The target was an unannotated protein from Actinomycetes.

Target sequence: MSADSPLPADPSVRRVDITELDILLPACIDMFTSEVGVSPVSGGAGAGYRARIAELIRSGRAFARVDGGRVVFKAEVGTVTEGVCQIQGVWVAPELRGRGLAEPGMAAIVGLARESIAPVVSLYVNDFNTAARKTYAAVGFEQVGTFATVLF

Starting nanobody, numbered sequentially along the chain: QVQLQESGGGLVQAGGSLRLSCTTSGLKMSAIELSWFRQAPGEEREFVGAINGRDGSTDYADSVKGRFTISRDNAKNTFYLQMNSLKTEDTAVYYCAAKIVVPYYPSDNPPYWGQGTQVTVSS

Modelled complex:
Amino acid sequence: MSADSPLPADPSVRRVDITELDILLPACIDMFTSEVGVSPVSGGAGAGYRARIAELIRSGRAFARVDGGRVVFKAEVGTVTEGVCQIQGVWVAPELRGRGLAEPGMAAIVGLARESIAPVVSLYVNDFNTAARKTYAAVGFEQVGTFATVLF
Amino acid sequence: QVQLQESGGGLVQAGGSLRLSCTTSGLKMSAIELSWFRQAPGEEREFVGAINGRDGSTDYADSVKGRFTISRDNAKNTFYLQMNSLKTEDTAVYYCAAKIVVPYYPSDNPPYWGQGTQVTVSS
């Protein structure tokens, strides 16, 4: 996506600070477990996983909305290649899903990533994830590939 | 709890074909790279091939290229190793291994292993 989203951006979505690692990490663990099927901290992997999240924060690639000391929306930029960055790990707190946080949150991420990381924003979404695809279409992402790859 | 279970091993004549299955549970297929390894008695474990569970891309050892094909069936949580034109040197215990490959997870994570299934190719 080479332009800002047409939707209003959530102004409460911002870069995560390193001092917020302990409030971001539970959201990351929940998202990972949901996407992968196992906890990322099981089997002695916890220190490596925590270090990875800290690196995303320190590199300016972690974004969240924090309400009352709790992450309610988050995403990060994982891959950056010549002029294109990829959003990953999009997550809304389970108790707030279906309440319209995802679209303004994604619009904010697109703007923040284009401002500080790369001018073109992409993401990958599985073709069976209908809810996510509807959200991304509303934000202004266009599908460009067979594996439901979506570019901004 | 993660479990990998190989099946489909057995005795086959040289030149024949066999299909191995690796059924996964406890891991989402789109989040892993599934690899096949084999080990003959007294030998080190040898890479056979791999499939990326997200995009279906494959890679093969030179010794099996053109003869072996890896595929997946997402509805059955199952990966397959189709082995054609089998040779006596393909005799081994075959293992599947799953490695988590999402970008926000350490790339050096250890794989999960199956128990293995015996393949014997007779001349």

Every structure here, and every gain, loss or tie in binding, was computed rather than measured.

## Position 102

The first variant put tyrosine in place of Val102, in the binder's CDR3 loop, and was predicted to bind far more strongly than the starting nanobody. Valine had rested against Phe32 and Val36 on a target helix. Tyrosine kept both and reached Glu35, probably because its ring covered more of the helix.

Nearby, the binder's Tyr104 shifted from the target's Met31 and Phe32 to Leu56, Glu76 and the backbone of Val77, while binder Asp55 lost touch with target Phe147. This variant became the working design.

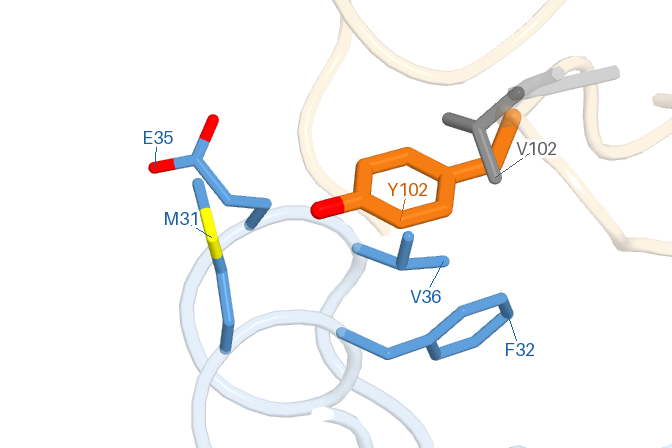
Tyrosine (orange) in place of Val102 (gray), with the target's Met31, Phe32, Glu35 and Val36 in blue. Throughout, dashed lines are the polar contacts of just the one model drawn; the discussion ignores those that don't recur across predictions.

## Position 104

Bearing leucine in place of Tyr104, also in CDR3, the binder was expected to bind more strongly. It gave up contacts with the target's Leu56 and Glu76 and a hydrogen bond to Val77, and its backbone now hydrogen-bonded to target Arg52. That exchange did not obviously explain the gain, though a smaller nonpolar side chain may have let the loop settle better. Leu104 was carried forward.

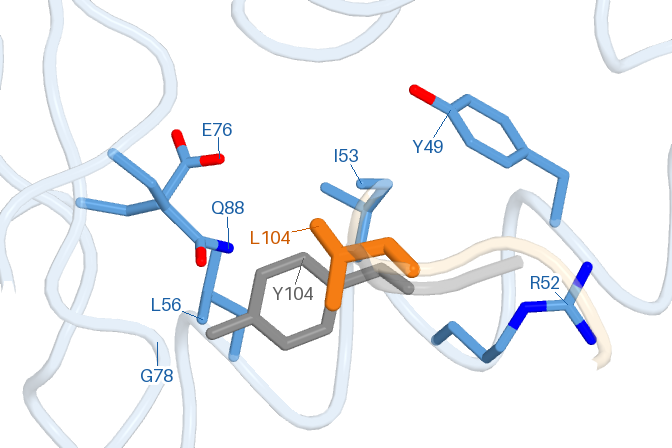
Leucine in place of Tyr104, with target residues including Arg52, Ile53, Leu56 and Glu76.

## Position 26

With threonine in place of Gly26, in CDR1, the binder's modelled hold was about the same. Both residues only grazed the target's Val36, Gly37 and Val38, so the added side chain apparently found little to grip. Elsewhere, the binder's Leu104 picked up target Leu56. Glycine stayed.

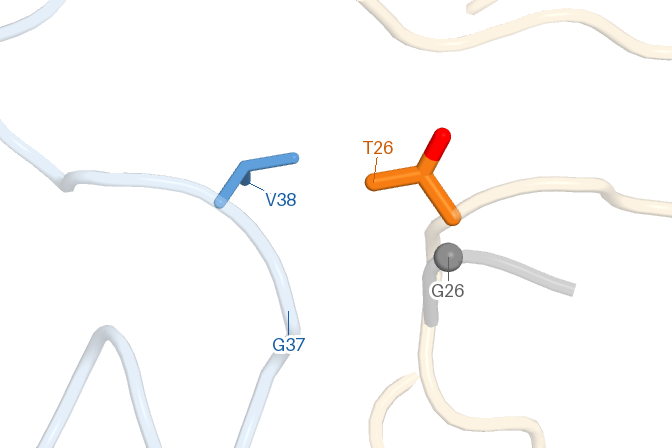
Threonine in place of Gly26, with the target's Gly37 and Val38.

## Position 30

Next came alanine in place of Ser30, in CDR1, and computed binding roughly matched the working design's. Serine had leaned on the target's Phe128, whereas alanine only brushed Asn126, and binder Leu104 again met target Leu56. The serine contact seemed to be worth little, but the mutation was not kept.

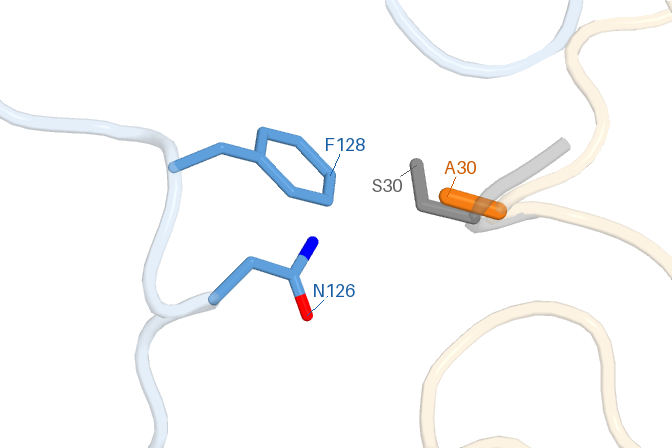
Alanine in place of Ser30, with the target's Asn126 and Phe128.

## Position 105

Carrying leucine in place of Tyr105, in CDR3, the binder was predicted to bind less strongly. Tyrosine had spanned Phe32 on the target helix and Pro40 in the following loop. Leucine reached only Phe32, which suggested that bridging the two took a long, flat ring. Binder Leu104 gained target Leu56 without making up the loss, and Tyr105 stayed.

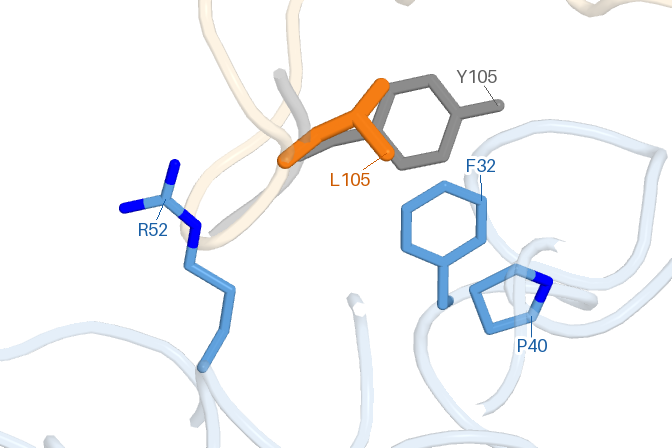
Leucine in place of Tyr105, with the target's Phe32, Pro40 and Arg52.

## Position 26 again

With glutamate in place of Gly26, the predicted hold was essentially unchanged. Like glycine, glutamate only skimmed the target from Val36 to Val38, and its charge found no partner. The working design stood.

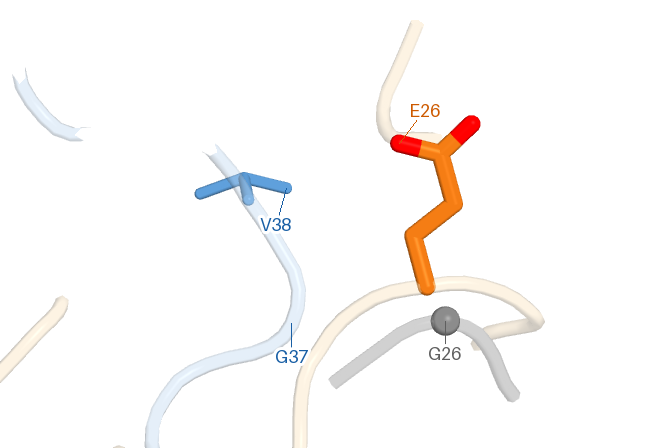
Glutamate in place of Gly26, with the target's Gly37 and Val38.

## Position 100

When leucine in place of Ile100 was assessed, this CDR3 variant was predicted to bind far less strongly than the working design. Isoleucine had sat against the target's Val36. The variant could not be placed reliably on the target, so there were no new contacts to interpret.

These side chains are equal in size, but isoleucine branches closer to the backbone. That shape may have braced the loop or fitted Val36 more snugly. Ile100 was retained.

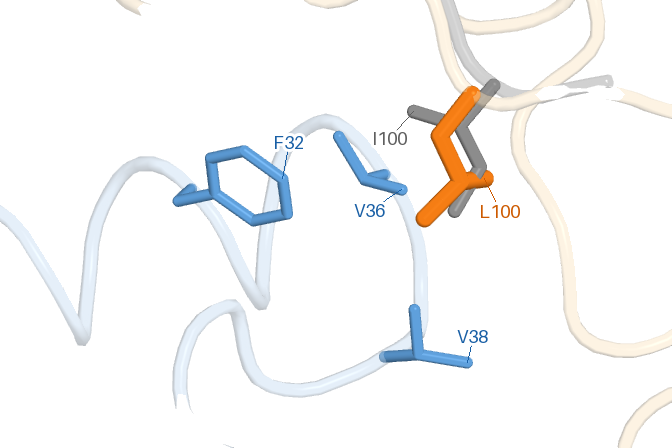
Leucine in place of Ile100, with the target's Phe32, Val36 and Val38.

## Back to position 102

Bearing valine in place of Tyr102, the binder was expected to bind far less strongly. Valine still touched the target's Phe32 and Val36 but lost Glu35. This reversal showed that tyrosine's modelled advantage persisted with leucine at binder position 104, so it did not depend on repositioning Tyr104. Tyr102 stayed.

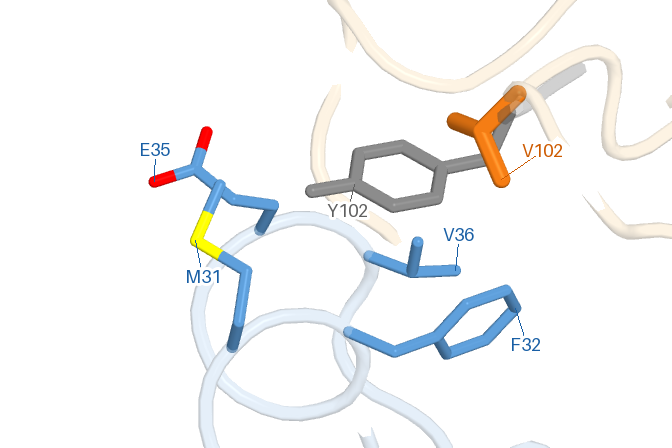
Valine in place of Tyr102, with the target's Met31, Phe32, Glu35 and Val36.

## Position 28

In the variant with asparagine in place of Lys28, in CDR1, the computed hold was about the same. Lysine had lain along the target's Glu35 and Val36 and hydrogen-bonded to the backbone of Ser34. Asparagine bonded to the backbone of Glu35 instead, and binder Leu104 gained target Leu56.

Both residues touched Val36 and made a backbone-to-backbone hydrogen bond with it. Such a bond needs no particular side chain, which may explain the tolerance. Lys28 remained.

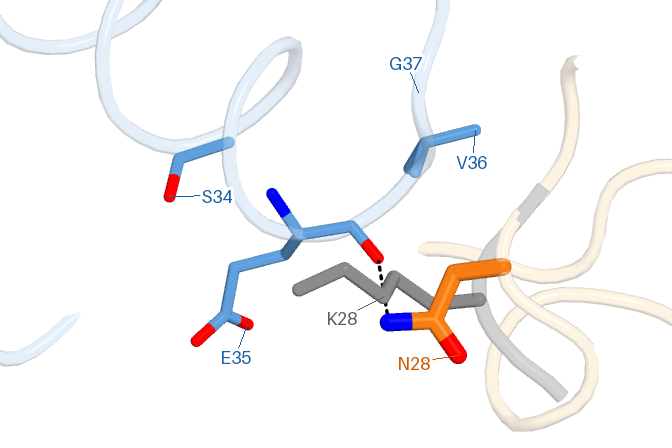
Asparagine in place of Lys28, with the target's Ser34, Glu35, Val36 and Gly37.

## Another side chain at position 102

The variant with glutamine in place of Tyr102 was predicted to bind less strongly than the working design. Glutamine kept the target's Phe32 and Val36 and hydrogen-bonded to Glu35, while binder Leu104 gained target Ile53 and Leu56. So reaching Glu35 was apparently not enough. Taken with valine, this pointed to the broad aromatic ring as tyrosine's likely advantage, and Tyr102 was kept.

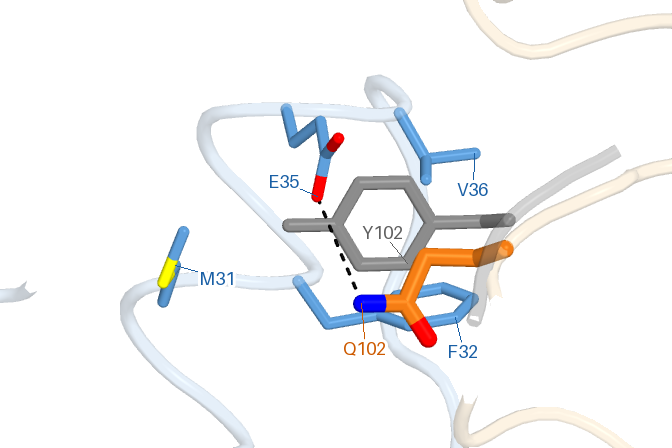
Glutamine in place of Tyr102, with the target's Met31, Phe32, Glu35 and Val36.

## Position 54

Carrying threonine in place of Arg54, in CDR2, the binder bound with much the same predicted strength. Threonine still rested on the target's Tyr124 but lost arginine's backbone hydrogen bond to it. Binder Leu104 also traded its bond to target Arg52 for contact with Leu56. These changes seemed either minor or offsetting, and Arg54 stayed.

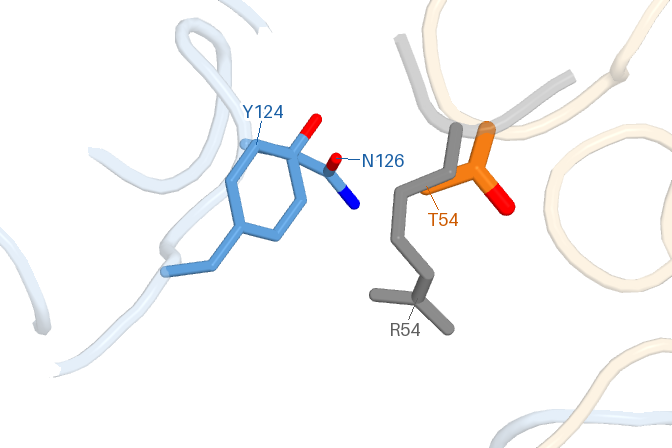
Threonine in place of Arg54, with the target's Tyr124 and Asn126.

## Position 27

With histidine in place of Leu27, in CDR1, the modelled hold was far weaker. Leucine had nestled against Val38 in the target loop, while the more polar histidine left it and scarcely reached Val36. Binder Leu104 made the same trade as in the previous, neutral variant, so the lost hydrophobic contact was the likelier cause. Leu27 was retained.

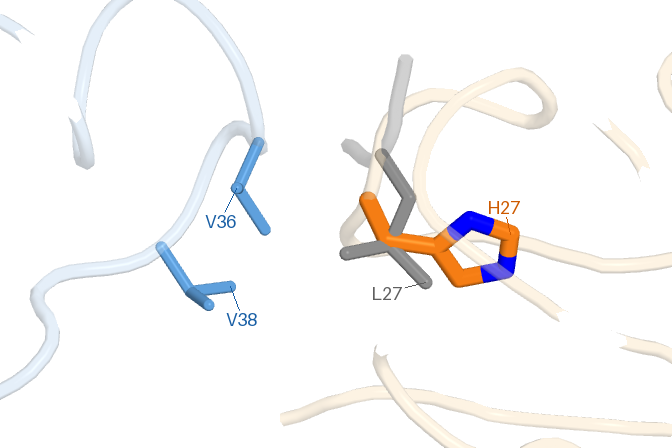
Histidine in place of Leu27, with the target's Val36 and Val38.

## Position 54 again

Serine in place of Arg54 was assessed next, and was expected to bind about as strongly as the working design. The packing and hydrogen bond with target Tyr124 both disappeared, leaving serine without a consistent partner, while binder Leu104 gained target Leu56. Position 54 therefore looked peripheral. The mutation was not adopted.

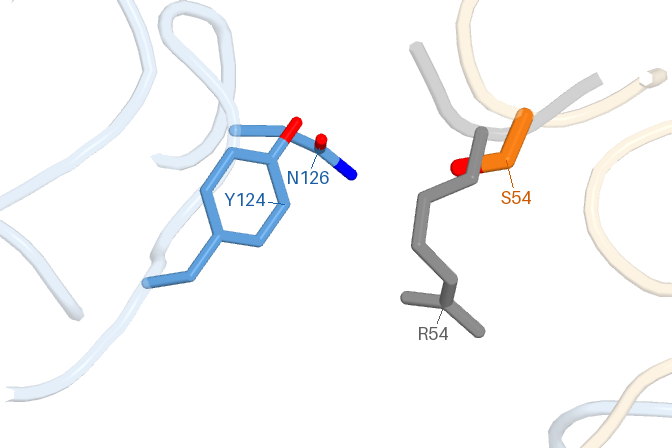
Serine in place of Arg54, with the target's Tyr124 and Asn126.

## Position 106

Bearing aspartate in place of Pro106, in CDR3, the binder was predicted to bind more strongly. Proline had simply lain against Arg52, on a second target helix. Aspartate kept that contact and added a salt bridge, and this pairing of opposite charges probably supplied the gain. Binder Leu104 meanwhile released its hydrogen bond to Arg52 and met target Ile53. Asp106 joined the working design.

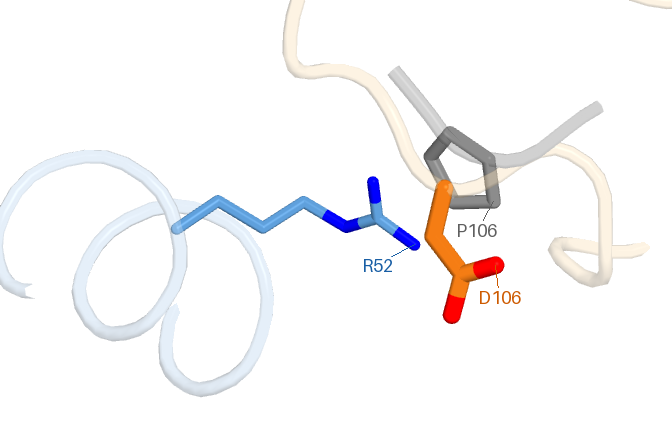
Aspartate in place of Pro106, with the target's Arg52.

## Back to position 26

With threonine in place of Gly26, now alongside Asp106, the computed hold was again about the same. Neither residue made more than glancing contact with the target's Val36, Gly37 and Val38, and glycine stayed.

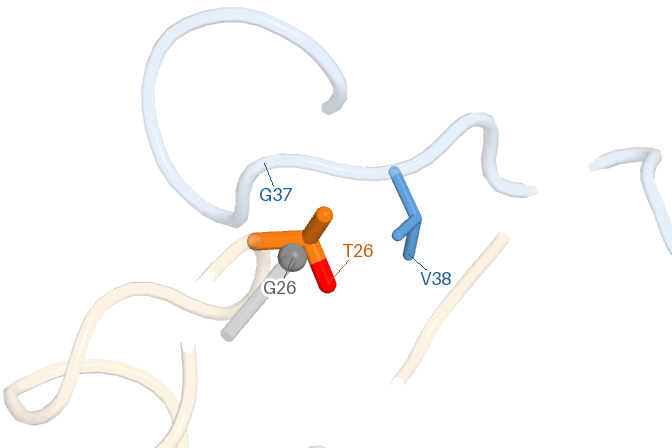
Threonine in place of Gly26, with the target's Gly37 and Val38.

## What the predictions favored

The best design overall was this sequence: QVQLQESGGGLVQAGGSLRLSCTTSGLKMSAIELSWFRQAPGEEREFVGAINGRDGSTDYADSVKGRFTISRDNAKNTFYLQMNSLKTEDTAVYYCAAKIVYPLYDSDNPPYWGQGTQVTVSS

It carried Tyr102, Leu104 and Asp106, all in CDR3, and was predicted to bind far more strongly than the starting nanobody, although confidence in its modelled interface was only moderate.

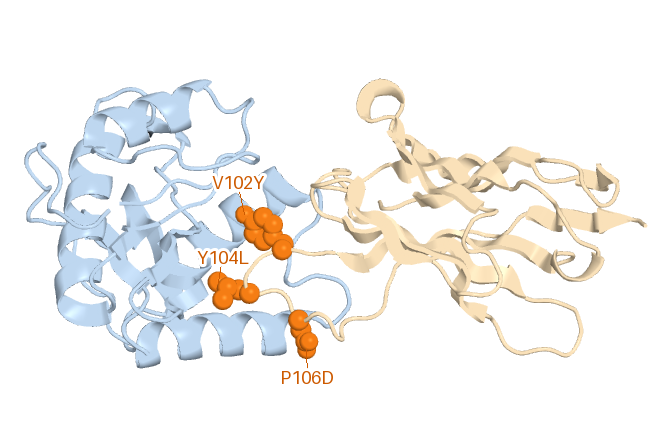
The whole final complex, with the target pale blue, the binder pale orange and the side chains that differ from the start as orange spheres.

Above all, the predictions favored well-fitted nonpolar and aromatic side chains over the target's helix and loop from Phe32 to Pro40. That meant the binder's Leu27 against Val38, its Ile100 and Tyr102 against Phe32 and Val36, and its Tyr105 across Phe32 and Pro40. In the final model, Tyr102 also hydrogen-bonded to target Glu35. At the second helix, they favored leucine at binder position 104, beside Ile53 and Leu56, and a negative charge at 106, facing Arg52.

The mutations tried at binder positions 26, 28, 30 and 54 made little predicted difference. The ones to avoid were those that removed the ring at 102 or 105, put polar histidine at 27, or altered the branching at 100, even by a swap as mild as leucine for isoleucine.